# Interface mutations in a nanobody directed at a RelE/ParE family toxin

The target was a bacterial RelE/ParE family toxin of a type II toxin-antitoxin system.

Target sequence: MTHTVRFTPEALNQLDELEAHIAGVGSPTVAARYVDSIVDYCENLWTFPHRGTRRDDLRPGLRTLGYRRRVTILFEVSDDTVNIIGVFYGGQDYEAALRDDDE

Starting nanobody, numbered sequentially along the chain: QWQLVESGGGLVQAGGSLRLSCTASGRAARRNTMGWYRQTAGNEREWVAYITSNGDTDYADSVKGRFTISRDNAKNTVYLQMNSLKPEDTAVYYCAAALVVGRSLHNAQVYFSWGQGTPVTVSS

Computed backbone of the complex, before any changes:
């Protein structure tokens, strides 16, 4: 019936970066509403957590979901939890980000 | 980068009161669940209270009726008002943040960011 939706630290940093970007080219109010709408959309995944496109080719268990054509949400579902692991905006190459090995 | 800074700790006599504050630096902090934990030497951190982004609260049984958690989203700050303090409330108090919807909000593992801690001593 219900799942827990949880954002990883990386996803939260991406949301903060996106808000700062929109605030810098527009207004802080518009930026906050846009980011809040993304968070609200992600939170609704607990109702239908198996939505989106399976991308096991990139990462086992990965799903992707578009939001308003500009946002790609990366998430995983395990047990009763939806883990939001990434939020990518515009033409950002999330596939390259998944393969990035900074270590 | 998420940072949490606690303040308001100190020394107080049993029966007294303290108000702890925790200020978050992230722009999206308004959407986070915020929690307070406490820890004595040699023990695991003990959950004290949480408050969700929409103001829903819950408390550990040991503090229920004595402690009140609240938030001011305009200041990205959460408060813990601690009344009727007892010597067993002596601990280092930590603020924690998570962006999570659902249950298990008193489970420390859901929180991704922690403050440095603010010591509270309650003398008898």
């Amino acid at each position: 019936m219900t799942h827990t939706v949880r954002f990883t630290p990386e996803a939260l940093n991406q949301l903060d970066e996106l808000e700062a970007h929109i605030a810098g080219v527009g207004s802080p109010t518009v930026a906050a509403r846009y980011v809040d709408s993304i968070v609200d959309y992600c939170e609704n995944l607990w109702t239908f957590p198996h939505r989106g496109t399976r991308r096991d080719d990139l990462r086992p268990g990965l799903r992707t979901l578009g939001y308003r054509r500009r946002v790609t949400i990366l998430f995983e579902v395990s047990d009763d939890t939806v883990n939001i692991i990434g939020v990518f905006y515009g033409g950002q190459d999330y596939e390259a980000a998944l393969r990035d090995d900074d270590e | 980068q998420w940072q949490l800074v606690e303040s308001g700790g100190g020394l107080v006599q049993a029966g007294g009161s303290l108000r702890l504050s925790c200020t978050a630096s992230g722009r999206a902090a308004r959407r986070n669940t915020m929690g307070w934990y406490r820890q004595t030497a040699g023990n695991e951190r003990e959950w004290v209270a949480y408050i969700t982004s929409n103001g829903d609260t819950d408390y550990a049984d040991s503090v229920k009726g004595r402690f009140t958690i609240s938030r001011d989203n305009a200041k990205n700050t959460v408060y813990l008002q601690m009344n009727s303090l007892k010597p067993e409330d002596t601990a280092v108090y930590y603020c924690a943040a998570a962006l999570v919807v659902g249950r298990s909000l008193h489970n420390a593992q859901v929180y991704f960011s922690w403050g440095q801690g603010t010591p509270v001593t309650v003398s008898s």

All structures and binding effects described here came from computation, and none was measured.

## CDR3 at the target's strand

The first mutant carried V101T and was compared with the starting nanobody, the initial reference. Val101, in the binder's CDR3, formed a main-chain hydrogen bond with target Val5 and lay against target Glu43 and Trp46. The V101T variant was predicted to bind less tightly than the reference, and it could not be placed reliably on the target. Threonine is close to valine in shape, so the loss may reflect a hydroxyl group entering a site better suited to a methyl.

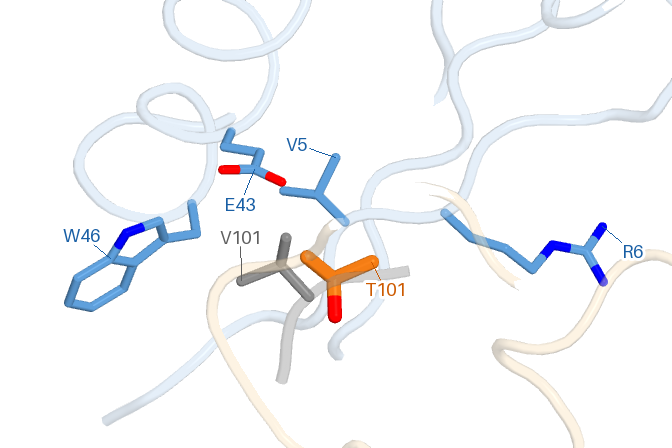
V101T beside target Val5, Arg6, Glu43 and Trp46, with the old side chain in gray, the new one in orange and target residues in blue. Here and below, any dashes link polar atoms that lie close in one sampled model; only those that persist from model to model count as bonds in the text.

V101Y put an aromatic ring in place of the same valine, next to target Glu43 and Trp46. With this mutation present, the binder's hold was expected to loosen. No dependable binding geometry emerged, but together with the threonine result this suggested a preference for a compact, nonpolar side chain.

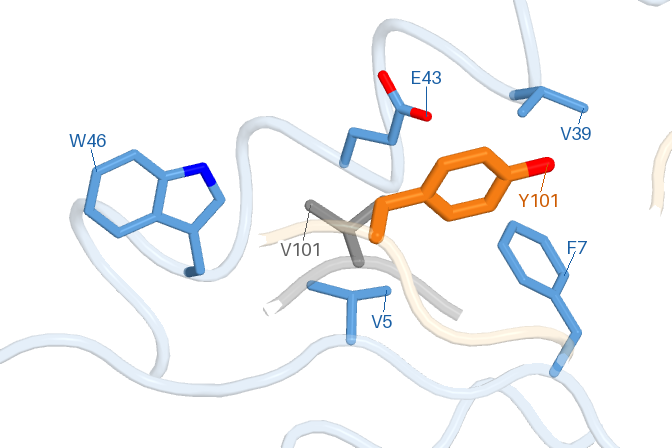
V101Y with target Val5, Phe7, Val39, Glu43 and Trp46.

## CDR1 at the helical face

R27S shortened a CDR1 arginine that rested on target Glu19 and Ala20 and made a backbone hydrogen bond to target Asp16. The prediction was for a poorer binder than the reference. The mutant's contacts remained uncertain, although serine plausibly lacked both the reach to cover this helix and the charge to complement its acidic residues.

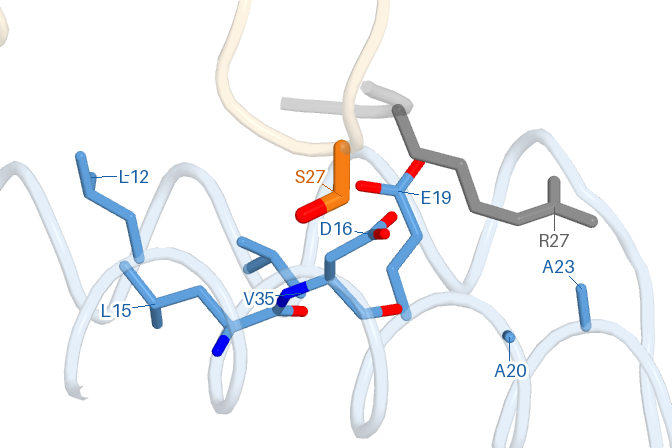
R27S near target Asp16, Glu19, Ala20 and their neighbours.

## CDR3 beside target Arg6 and Phe7

V100D introduced a carboxylate where binder Val100 had leaned on target Arg6. The modelled complex was less tight than that of the reference, and its arrangement was unresolved. An opposite charge nearby does not guarantee a useful salt bridge, and the nonpolar contact of valine may have been worth more here.

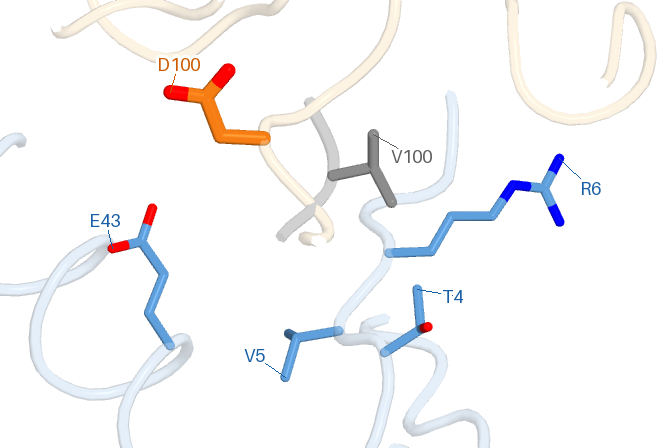
The V100D variant laid onto the reference pose, with target Thr4, Val5, Arg6 and Glu43.

L99D altered the adjacent binder residue, Leu99, which paired its backbone with that of target Phe7 and contacted target Phe7, Leu12 and Val39. With aspartate there, the hold on the target was predicted to weaken. The mutant had no trustworthy pose; a likely cause was the cost of stripping water from a charged group in a hydrophobic patch.

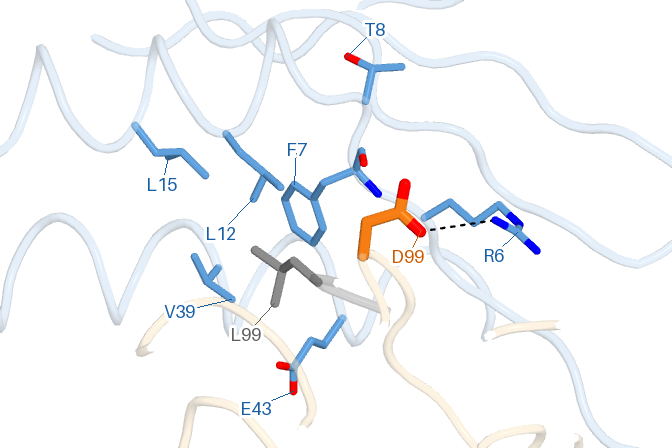
L99D among target residues including Phe7, Leu12, Leu15 and Val39.

## CDR1 and CDR3 around target Leu12

A28I enlarged a CDR1 alanine whose only contact was a backbone hydrogen bond to target Asp16. This mutant was predicted to be a far better binder, and it became the reference. Ile28 retained the hydrogen bond and reached target Leu12 and Leu15, while binder Val101 gained contact with target Val5. The branched side chain probably buried hydrophobic helix surface that alanine had left uncovered.

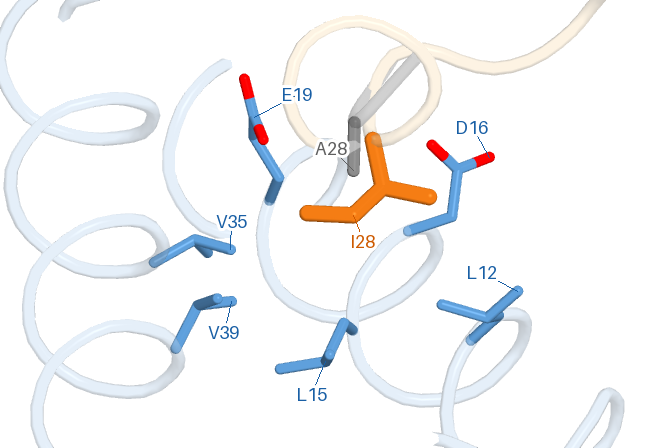
A28I with target Leu12, Leu15, Asp16, Glu19, Val35 and Val39.

On the A28I background, L99W replaced the leucine beside target Phe7 with an indole. The resulting complex was computed to be less tight than the reference. Trp99 kept the backbone pairing and lay along target Arg6, Phe7 and Thr8. However, binder Arg27 lost contact with target Glu19 and Ala20, and binder Val101 lost its packing against target Val5, suggesting that the ring was accommodated at the expense of the fit elsewhere.

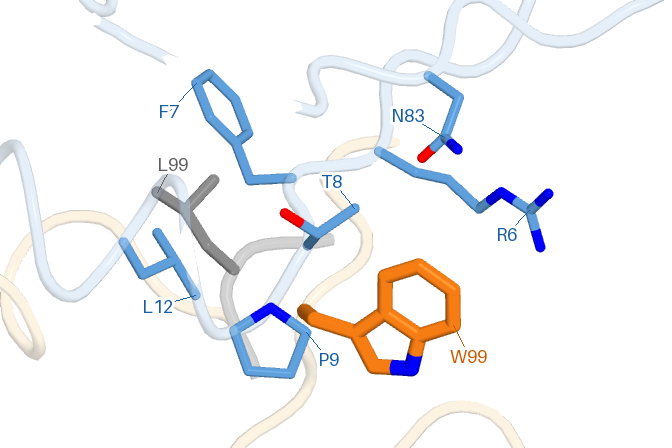
L99W, with the old binder laid onto the new pose, near target Arg6, Phe7, Thr8, Pro9 and Leu12.

## CDR1 at the acidic patch

R30I removed a CDR1 arginine that formed salt bridges with target Glu19 and Asp36, touched target Ala32 and hydrogen-bonded to its backbone. With isoleucine in place, the binder's hold was expected to loosen greatly. No reliable complex was obtained, and the loss of the charge pairs was the simplest interpretation.

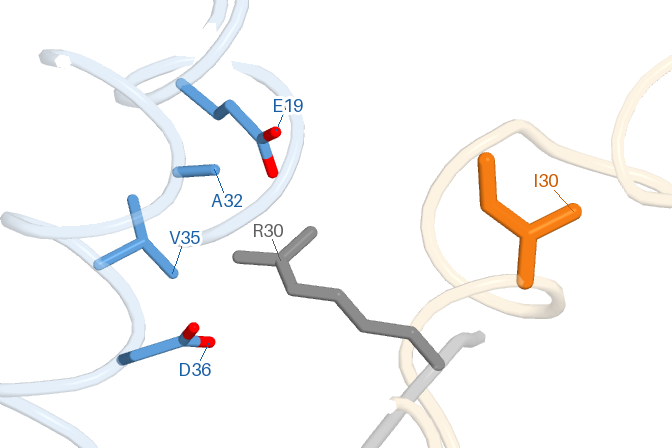
R30I with target Glu19, Ala32, Val35 and Asp36.

R30G deleted altogether the side chain that spanned target Glu19 and Asp36. The mutant was predicted to be a far poorer binder than the reference, and its position on the target was again uncertain. Because glycine adds no bulk, the shared defect was more probably the missing arginine than a clash.

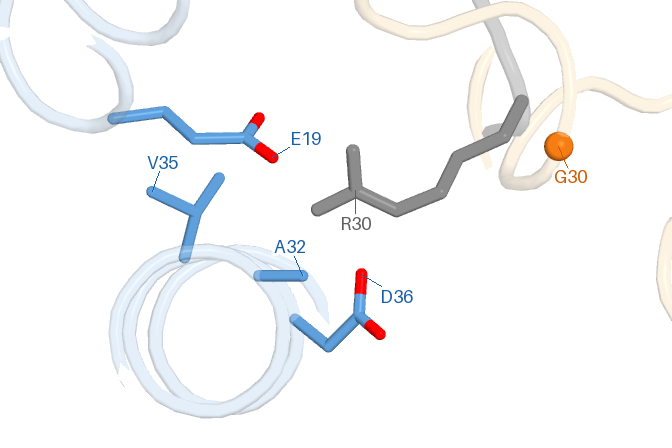
R30G with target Glu19, Ala32, Val35 and Asp36.

R31W changed the next CDR1 arginine, which paired with target Asp36, Asp40 and Glu43, hydrogen-bonded to the Asp36 backbone and lay over target Val39. The variant was modelled as binding far less tightly than the reference. Its contacts could not be assigned with confidence, but a bulky, neutral ring would be a poor partner for clustered carboxylates.

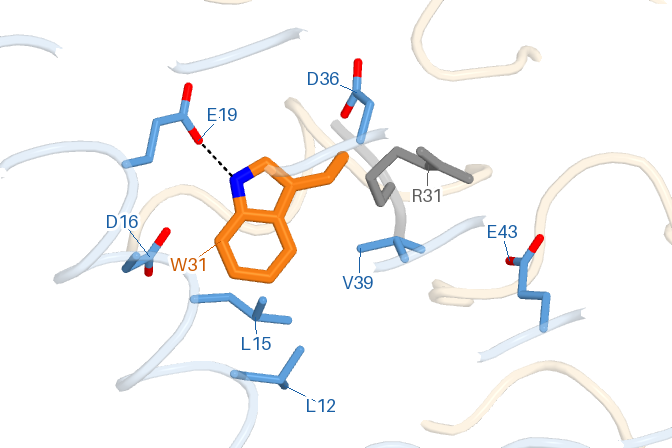
R31W among target residues including Asp36, Val39 and Glu43.

## CDR3 along target Thr4 to Pro9

V110L lengthened a CDR3 valine that only grazed target Arg6. With leucine present, the hold was predicted to tighten, and the mutation joined A28I in the reference. Leu110 rested against target Thr4 and made a backbone hydrogen bond to Arg6, although binder Arg27 lost its backbone bond to target Asp16. The extra reach appeared to seat this part of CDR3 more closely on the strand.

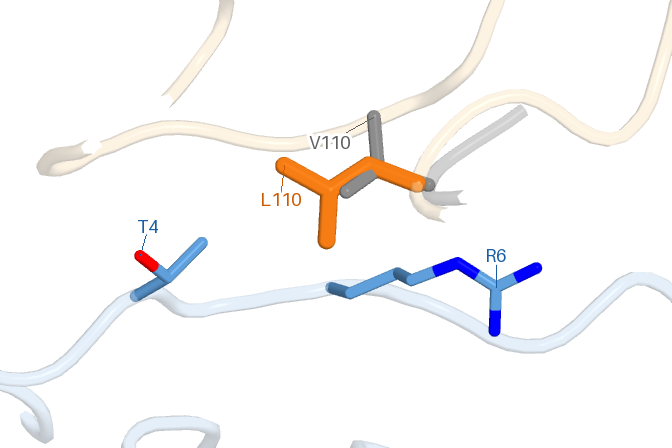
V110L beside target Thr4 and Arg6.

F112D exchanged a CDR3 phenylalanine, in contact with target Pro9 and Leu12, for a small acidic residue. The prediction was for a better binder, and the reference now carried A28I, V110L and F112D. Asp112 gave up Leu12 but stayed against Pro9 and formed a salt bridge with target Arg6, which probably outweighed the lost ring. Elsewhere, binder Arg103 moved from target Thr2 to His3, gaining a main-chain hydrogen bond, while binder Ile28 gained contact with target Leu15 and lost its bond to Asp16. The contrast with V100D suggested that the value of an acidic group near Arg6 depended on where it was placed.

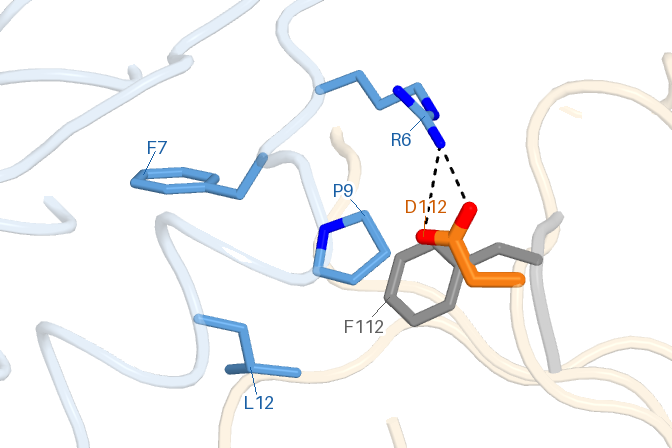
F112D with target Arg6, Phe7, Pro9 and Leu12.

## The acidic helices and the adjoining hydrophobic patch

R30F substituted an aromatic ring for binder Arg30, which still bridged target Glu19 and Asp36 and touched Ala32. The complex was predicted to be far less tight than the reference, with no well-defined pose. As with isoleucine and glycine, the absence of positive charge was the likely cause.

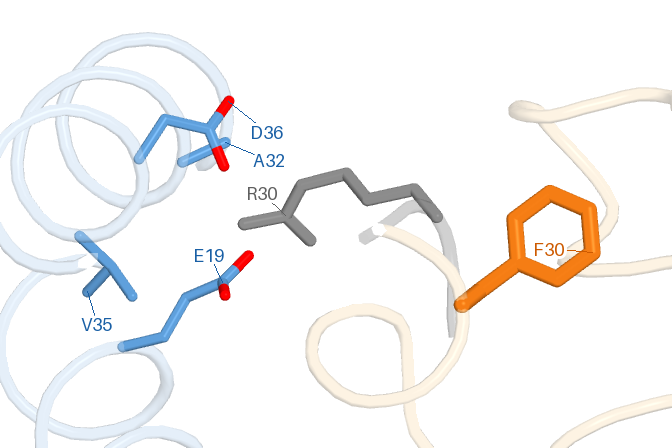
R30F with target Glu19, Ala32, Val35 and Asp36.

L99Y replaced binder Leu99, whose packing and backbone pairing in this reference involved only target Phe7. With tyrosine there, the hold was computed to loosen greatly. Yet Tyr99 preserved those interactions, reached target Leu12 and Val39, and hydrogen-bonded to target Glu43, while binder Val101 gained packing against target Val5. In exchange, binder Arg30 and Arg103 no longer rested on target Ala32 and His3, respectively, and binder Arg31 lost its bond to the backbone of target Asp36. The ring may have disturbed the surrounding fit, but the contacts did not explain so large a loss.

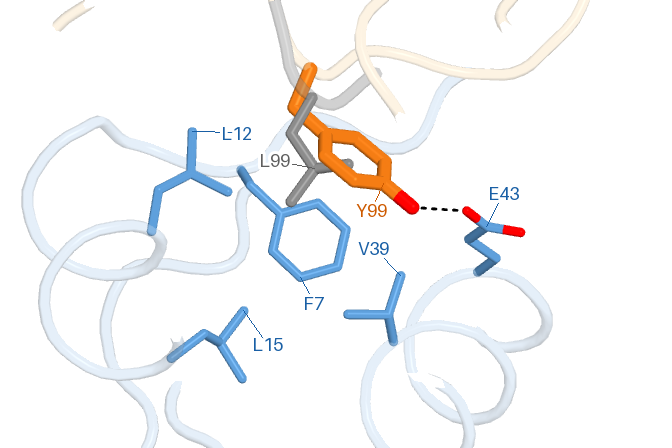
L99Y with target Phe7, Leu12, Leu15, Val39 and Glu43.

L99W was then made in the same reference, again replacing the leucine against target Phe7. It was predicted to give a far poorer binder. Trp99 kept the Phe7 interactions and added target Leu12 and Val39, while binder Arg103 lost its hydrogen bond and packing with target His3 and returned to Thr2. Excess bulk was a plausible explanation for all the aromatic mutants at this position, whose local contacts were a poor guide to the outcome.

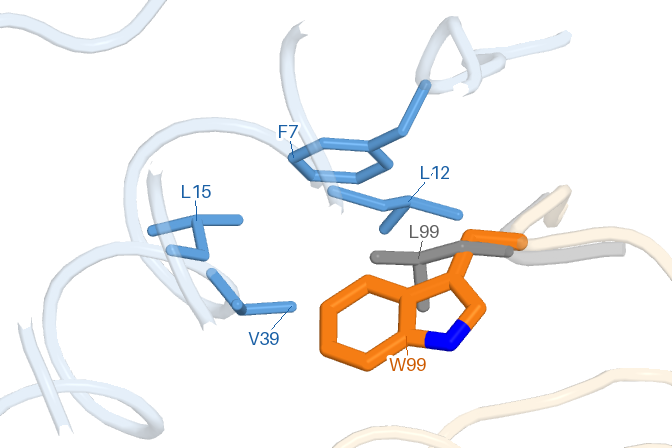
L99W with target Phe7, Leu12, Leu15 and Val39.

R31S truncated the binder arginine that engaged target Asp36, Val39, Asp40 and Glu43. This variant was modelled as binding less tightly than the reference. Ser31 made only marginal contact with Asp36; binder Val101 gained packing against target Val5, and binder Arg103 lost it against target His3. As with tryptophan at this position, the missing salt bridges probably accounted for the decline.

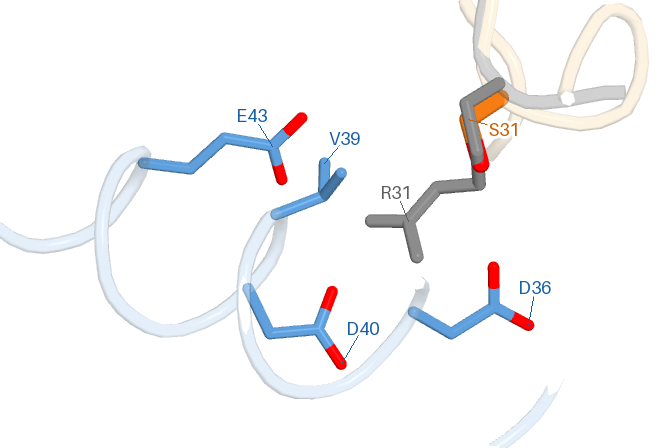
R31S with target Asp36, Val39, Asp40 and Glu43.

## The interface as a whole

The best design carried A28I, V110L and F112D. It was predicted to bind far better than the starting nanobody, and its interface was modelled with confidence.

Final sequence: QWQLVESGGGLVQAGGSLRLSCTASGRIARRNTMGWYRQTAGNEREWVAYITSNGDTDYADSVKGRFTISRDNAKNTVYLQMNSLKPEDTAVYYCAAALVVGRSLHNAQLYDSWGQGTPVTVSS

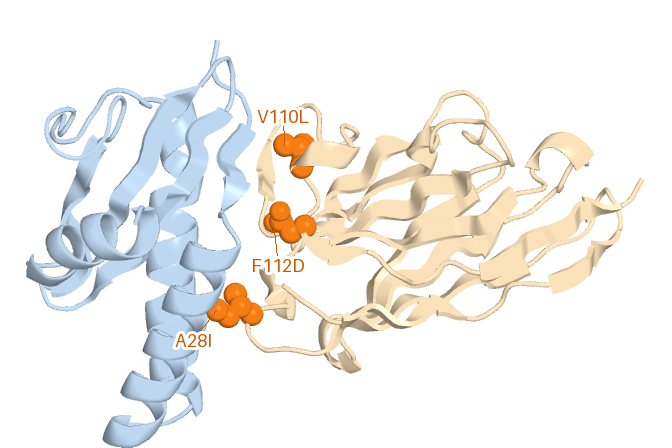
The whole final complex, with the target in pale blue, the binder in pale orange and the side chains that differ from the start as orange spheres.

On the target's helices, the predictions favored a CDR1 that combined positive charge with hydrophobic packing. Binder Arg30 served target Glu19 and Asp36, and binder Arg31 served target Asp36, Asp40 and Glu43. Isoleucine at position 28 covered target Leu12 and Leu15, and arginine was preferred to serine at 27.

Along the target's strand, they favored a CDR3 that paired its backbone with target His3, Val5 and Phe7 and presented moderately sized aliphatic side chains at binder Leu99, Val100, Val101 and Leu110, with Asp112 meeting target Arg6. The changes they argued against were removal of the arginine at binder position 30 or 31, aromatic rings at 99 or 101, aspartate at 99 or 100, and threonine at 101.